Designing a minibinder against the putative transcriptional regulatory protein pdtaR

The binder covers a surface of helices and loops on pdtaR, a putative transcriptional regulatory protein from Planctomycetota. Nonpolar leucine, isoleucine and proline side chains lie there among charged residues and exposed backbone groups. The 84-residue minibinder meets this surface with two helices and the loop between them.

Target sequence, possibly one domain of the protein: MKRSLRIVIADDEADIRQGFRRLLCKLGCEVVGEAENGRDLIALCAAERPDLVITDVRMPEMSGIEAAKAISKNSAIPVIVVSSYERPDVEDCDFITDFLLKPICITELRAAISKAYDGAF

Starting binder: SDEALSEEERERRREKDEKLYNKAYLYLDDIYDEANLDFEDEESRERIERKEELFRKFVRAYMRLDDEEERDEAAEEIEEKLSQ

Predicted starting complex, target first:
């Protein structure tokens, strides 16, 4: 019997975060923190030590990509990046395991989580 | 590129896209709440995947349109499809 994955989500839109909470709950995952910007995302990851991060690219103050780079320096937490636009041109970001375009659907999200975390489901 | 939009025009377009995403996300959430999400049942999974794929295809095609009238028409079509 598997424990629930502990996930931190980051997006500056509350409705989007609510949708992610509902999708992740349907997949049996636990949202242990929500961030509205990259700085809060970094702080939450340090505090919660999640199994996985799902972050938007564009957020106020600090982007999700910048936050993911900072997180990767001190942890091996995989990051799934989501965006409303085309895939960002990022290099040297092995910690980013998948890139998804909004709107995120449950089958696509499940596949991305399975890729990021062995034995998730 | 020769097709560069002004920063103000790009921001307006982002706002419209976010509003469409918000509506689409709530619609998908309603589908998932009404559907029996049994990933072991092939018929149930395939039905949901078809709606998701069609929806993703339309929304992503919409986002690549340049003409505002075409975008408005596509957004209305997406909203109608989501109501079915």
């Amino acid at each position: 019997m598997k424990r629930s994955l502990r996930i931190v989500i980051a997006d500056d839109e509350a409705d989007i975060r609510q949708g992610f909470r509902r999708l992740l709950c349907k997949l049996g995952c636990e949202v242990v923190g929500e961030a509205e910007n990259g700085r809060d995302l970094i702080a939450l990851c340090a505090a919660e030590r999640p199994d996985l991060v799902i972050t938007d690219v564009r957020m106020p103050e600090m982007s999700g990509i910048e936050a993911a780079k900072a997180i990767s320096k001190n942890s091996a937490i995989p990051v799934i990046v989501v965006s409303s636009y085309e895939r960002p041109d990022v290099e040297d970001c092995d910690f980013i395991t998948d890139f998804l375009l909004k709107p995120i659907c449950i089958t696509e999200l499940r596949a991305a989580i399975s890729k990021a975390y062995d034995g998730a489901f | 590129s020769d097709e560069a939009l002004s920063e103000e025009e790009r921001e307006r377009r982002r706002e419209k896209d976010e509003k469409l995403y918000n509506k689409a996300y709530l619609y998908l959430d309603d589908i998932y709440d009404e559907a029996n999400l049994d990933f072991e049942d092939e018929e149930s999974r395939e039905r949901i995947e078809r709606k998701e794929e069609l929806f993703r295809k339309f929304v992503r095609a919409y986002m690549r349109l340049d003409d505002e009238e075409e975008r408005d028409e596509a957004a209305e079509e997406i909203e109608e499809k989501l109501s079915q």

All structures and outcomes described here are predicted by a model, and none is an experimental measurement. Each candidate is made from the running best, initially the starting binder, and compared with it. Mutations are always in the binder.

1. Q: Binder L28, in helix 1, only grazes target C105. What happens with L to Q at position 28?

A: The candidate ranks lower. It has no reliably modelled pose, so the reason is uncertain, but a polar amide may be a poor substitute for leucine in local nonpolar packing.

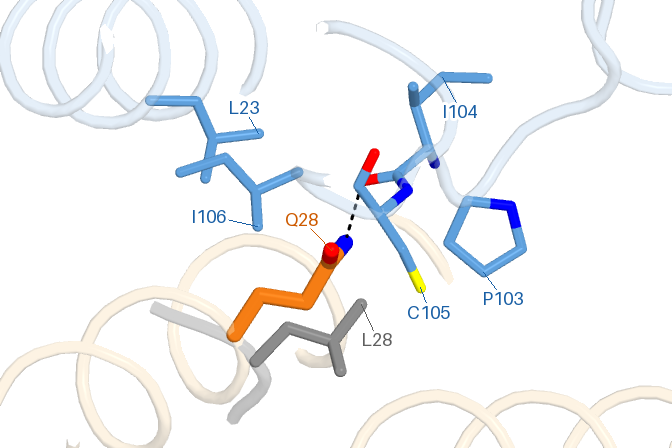
L to Q at position 28, with the old side chain in gray, the new one in orange, and target L23, P103, I104, C105 and I106 in blue. Here and below, any dashes link polar atoms that lie close in one sampled model; a bond that most other predictions lack is treated as absent in the text.

2. Q: Binder E49, in helix 2, rests against target T107. How does E to I at position 49 fare?

A: The mutation is predicted to be neutral and is not kept. Isoleucine also rests on T107, suggesting that this contact needs no charge. Elsewhere, binder R14 is no longer near the like charge of target R58, and binder Y21 stops packing against target S84.

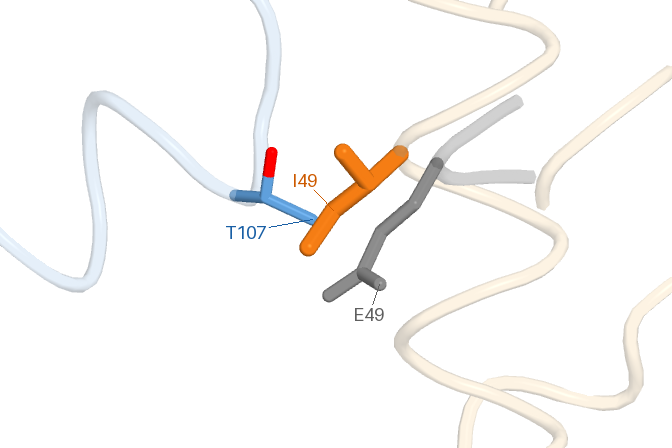
E to I at position 49, beside target T107.

3. Q: Binder F39, in the loop, lies against target L27, I106 and R110. What follows from F to W at position 39?

A: Predicted binding is essentially unchanged, and phenylalanine stays. Tryptophan keeps those contacts and also reaches target T107, so the site seems to accommodate a larger ring without rewarding it.

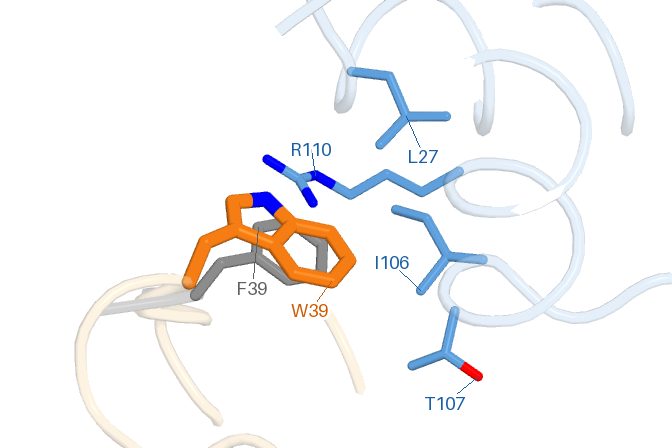
F to W at position 39, with target L27, I106, T107 and R110.

4. Q: Binder E52, in helix 2, contacts target C105 and T107, and hydrogen-bonds to T107 and the backbone of target I106. What does E to Q at position 52 do?

A: It is computed to be unfavorable, and the binder cannot be placed with confidence. Glutamine has nearly the same shape but no charge, so these hydrogen bonds may depend on the carboxylate, a stronger acceptor.

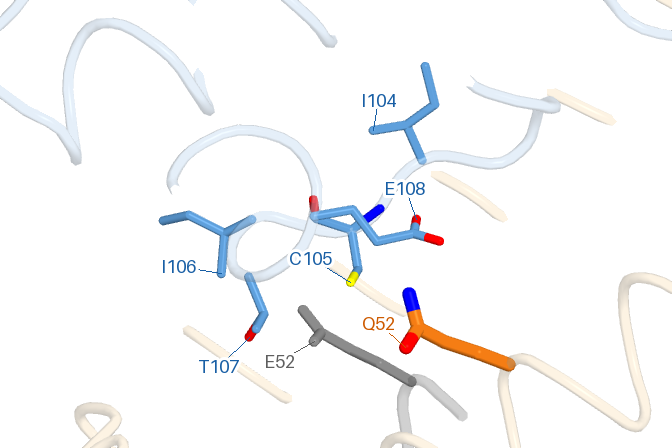
E to Q at position 52, with target residues I104 through E108.

5. Q: Given the same bonds from binder E52 to target I106 and T107, what about E to A at position 52?

A: Predicted binding is reduced. No dependable pose emerges, but a methyl side chain cannot hydrogen-bond and probably gives up packing as well.

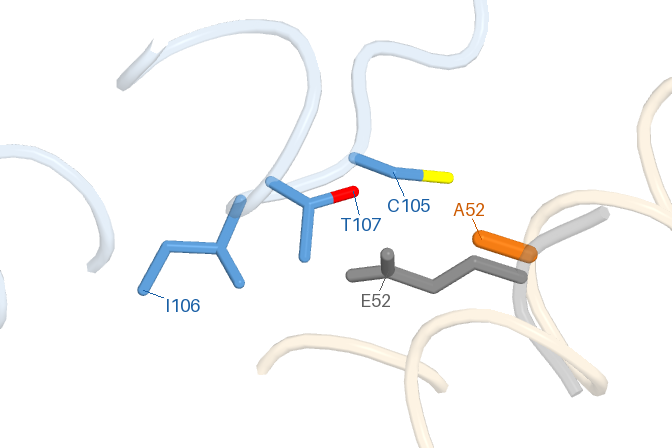
E to A at position 52, laid onto the earlier design's pose beside target C105, I106 and T107.

6. Q: Binder D29, in helix 1, lies against target R22 and forms a salt bridge with it. How does D to N at position 29 compare?

A: This candidate ranks lower, and its placement is uncertain. Asparagine preserves size but removes the negative charge, which points to the salt bridge as the likely loss.

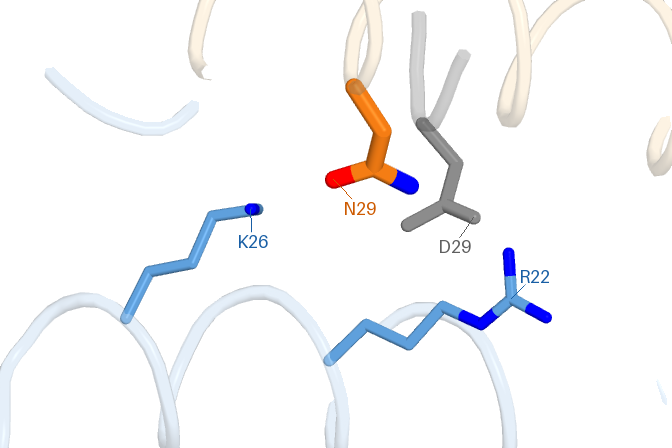
D to N at position 29, with target R22 and K26.

7. Q: Binder Y32, in helix 1, packs against target L23, K26 and I106 and hydrogen-bonds to the I106 backbone. What is the effect of Y to H at position 32?

A: The mutation is predicted to be deleterious. Its contacts are unresolved, though histidine may be too short to reach the backbone and too polar for the neighboring side chains.

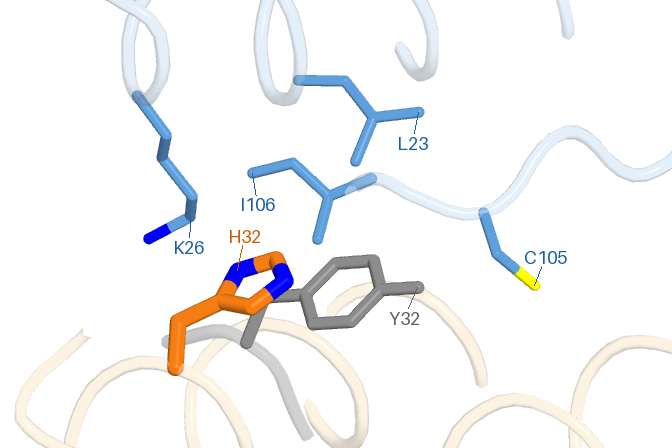
Y to H at position 32, with target L23, K26, C105 and I106.

8. Q: Binder E52 sits against target C105 while bonding to target I106 and T107. What comes of E to R at position 52?

A: Arginine is predicted to destabilize the complex, and no trustworthy pose results. A long, positive hydrogen-bond donor probably cannot do an acceptor's job. Like glutamine and alanine, it lacks the carboxylate this site appears to favor.

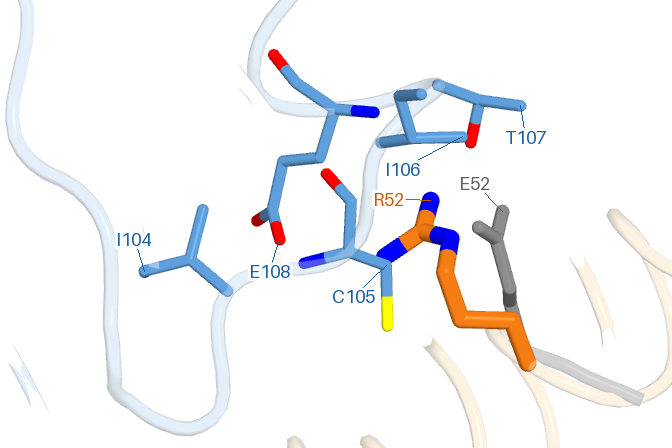
E to R at position 52, laid onto the earlier design's pose beside target residues I104 through E108.

9. Q: Binder L37, in the loop, leans on target K26. How does L to D at position 37 turn out?

A: It ranks lower, with no clear binding geometry. Aspartate could in principle pair with lysine, but leucine may be covering the lysine's hydrocarbon stem or supporting the binder's loop.

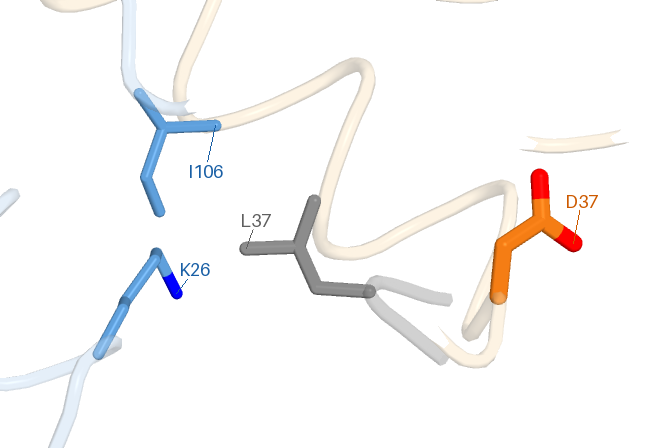
L to D at position 37, with target K26 and I106.

10. Q: Binder Y21, in helix 1, touches target S84, K102 and P103 and hydrogen-bonds to the S84 backbone, while binder F39 meets target L27, I106 and R110. What happens with Y to Q at position 21 plus F to G at position 39?

A: The pair is computed to be unfavorable and leaves the pose in doubt. Removing both rings probably costs nonpolar packing, but the effects of the two mutations cannot be separated.

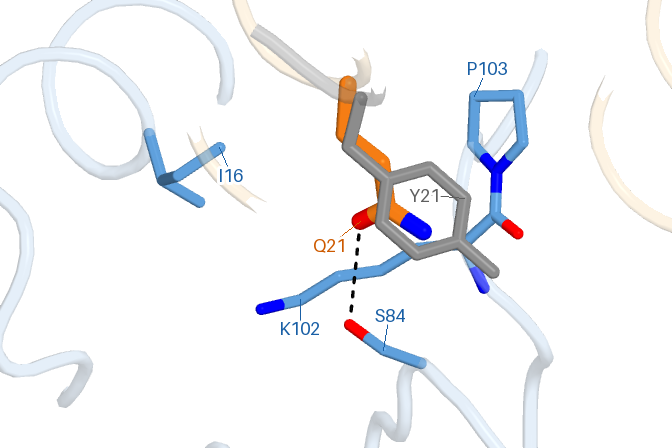
Y to Q at position 21, with target I16, S84, K102 and P103.

11. Q: Binder Y32 combines ring packing with a hydrogen bond to the backbone of target I106. What does Y to F at position 32 do?

A: Predicted binding is reduced. The modelled pose is too uncertain to interpret, but phenylalanine lacks only the hydroxyl, which implicates the hydrogen bond.

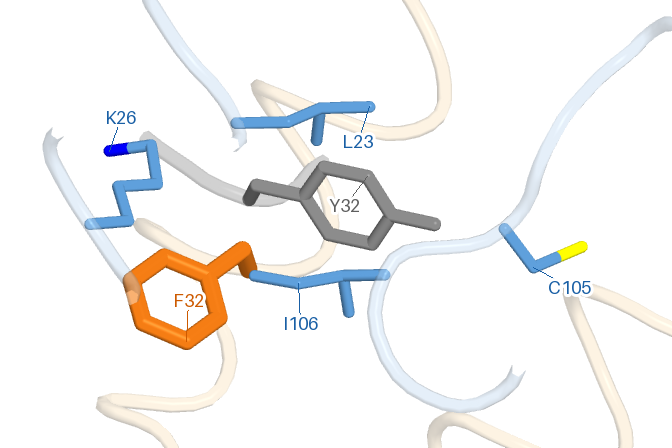
Y to F at position 32, with target L23, K26, C105 and I106.

12. Q: Binder Y21 contacts target S84, K102 and P103, whereas binder I48, in helix 2, has no consistent target contact. What happens with Y to L at position 21 plus I to L at position 48?

A: The candidate ranks far higher and becomes the running best, carrying both mutations forward. L21 stays against K102 and P103 but loses the packing and hydrogen bond with S84, and L48 reaches target T107. Binder R14 also gains packing against target R58, and binder Y25 against P103. A closer nonpolar fit is plausible, though neither mutation can be credited alone.

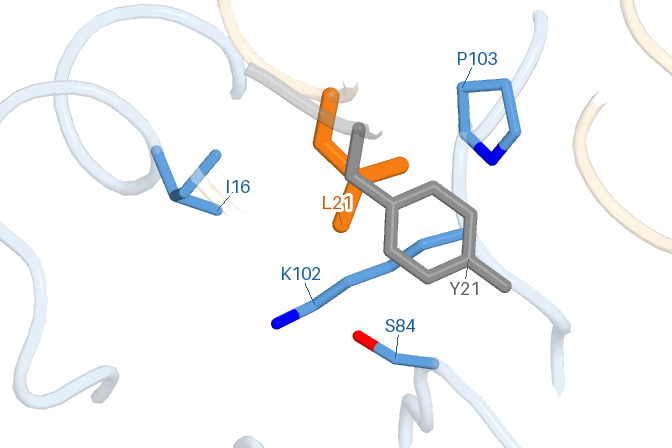
Y to L at position 21, with target I16, S84, K102 and P103.

13. Q: Binder R56, in helix 2, rests on target C105. How does R to K at position 56 fare?

A: Predicted binding is improved, and the mutation joins the running best. K56 packs against target L101 and P103, hydrogen-bonds to their backbones and forms a salt bridge with target E108. Binder R60 gives up its bonds to L101 and E108 and instead bonds to the backbones of target S84 and K102. Lysine's compact charged tip may fit this spot better, freeing R60 for other partners.

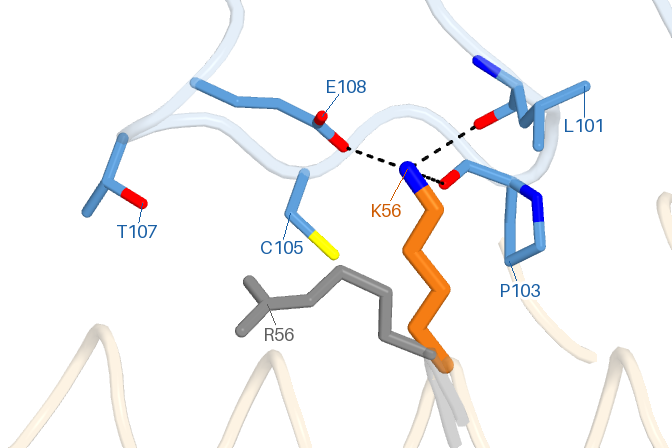
R to K at position 56, with target L101, P103, C105, T107 and E108.

14. Q: In the running best, binder D29 forms salt bridges with target R22 and K26, and binder L37 just brushes target I106. What follows from D to A at position 29 plus L to Y at position 37?

A: Together they are predicted to be strongly deleterious, and neither is kept. A29 touches R22 without either salt bridge, and Y37 finds no lasting target contact. New interactions, including a salt bridge from binder D30 to R22, do not compensate. The lost charge is a plausible cause, consistent with candidate 6, but the tyrosine may contribute.

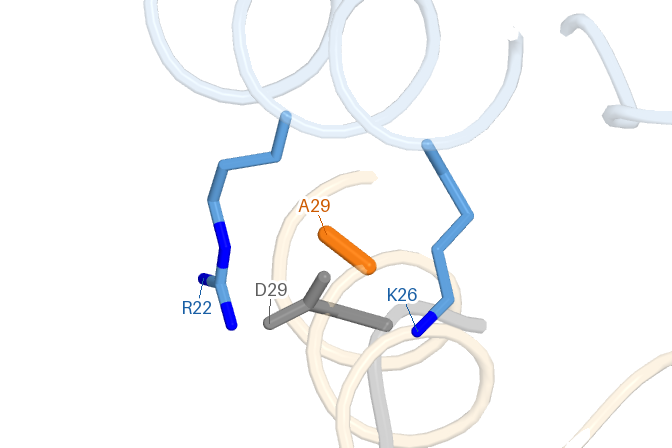
D to A at position 29, with target R22 and K26.

15. Q: Binder A24, in helix 1, touches target P103. What is the effect of A to I at position 24?

A: It is predicted to stabilize the complex, giving a new running best. I24 touches the same proline, and its larger side chain probably fills the space more fully. Elsewhere, binder E11 gains a salt bridge with target R58 and binder D29 packs against target R22, while binder L28 and K56 lose packing against target C105 and P103, respectively.

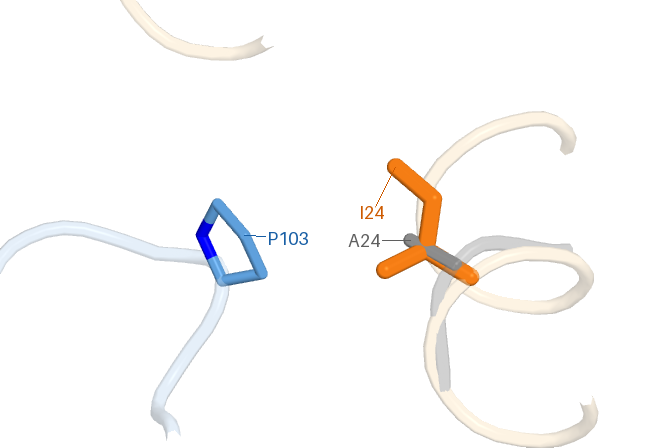
A to I at position 24, beside target P103.

16. Q: Binder Y32 still contacts target L23, K26 and I106 and bonds to the I106 backbone. What does Y to F at position 32 do in this background?

A: The candidate ranks far lower. F32 remains against K26 and I106 but loses the hydrogen bond and the L23 contact. Binder Y25 also leaves L23, and binder E11 loses its salt bridge with target R58. The hydroxyl may therefore help position helix 1 as a whole.

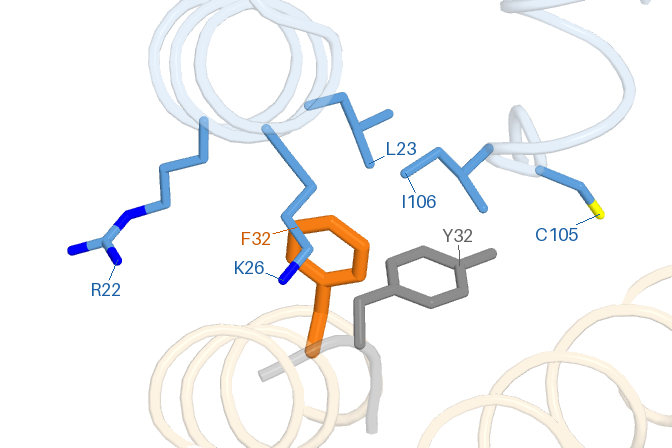
Y to F at position 32, with target R22, L23, K26, C105 and I106.

17. Q: With binder Y32 making those same contacts to target L23, K26 and I106, how does Y to I at position 32 compare?

A: It is computed to be highly unfavorable. I32 likewise keeps K26 and I106 but loses L23 and the backbone bond. Salt bridges from binder E11 to target R58 and binder E40 to target R110 also disappear. Every replacement tried here lacks tyrosine's far-reaching hydroxyl, a likely common cause.

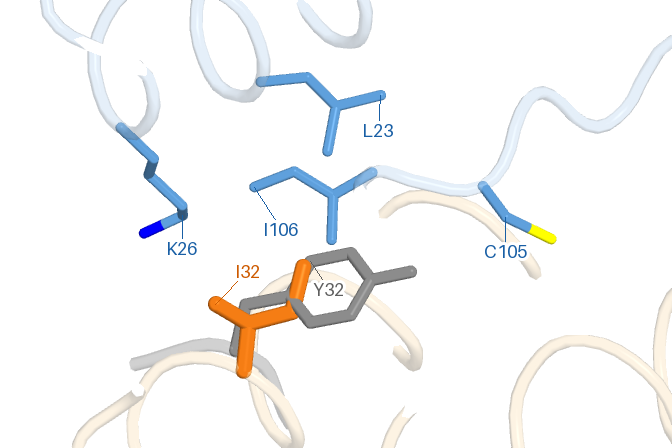
Y to I at position 32, with target L23, K26, C105 and I106.

The overall best is candidate 15, which ranks far higher than the start and has a confidently predicted interface. It carries Y to L at position 21, A to I at position 24, I to L at position 48 and R to K at position 56.

Final binder: SDEALSEEERERRREKDEKLLNKIYLYLDDIYDEANLDFEDEESRERLERKEELFKKFVRAYMRLDDEEERDEAAEEIEEKLSQ

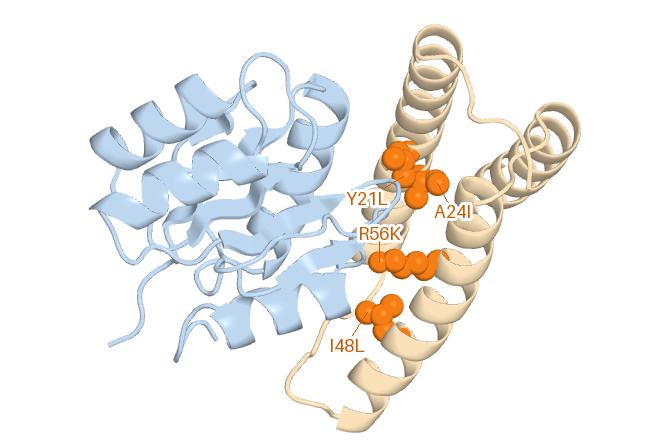
The whole final complex, with the target in pale blue, the binder in pale orange and the side chains that differ from the start as orange spheres.

Against this target, the predictions favor nonpolar packing around target P103, supplied by binder L21, I24, Y25 and V59. Leucine at binder position 48 meets target T107, although its predicted benefit is seen only together with L21. They also favor side chains that bond to the target's backbone: tyrosine at 32 and glutamate at 52 for target I106, and lysine at 56 for target L101 and P103, where it also pairs with target E108. Aspartate at binder position 29 complements target R22 and K26.

The predictions argue against replacing binder Y32 or E52, removing the charge of binder D29, or putting polar side chains at binder positions 28 and 37. A larger ring at 39 or isoleucine at 49 is tolerated but brings no predicted gain.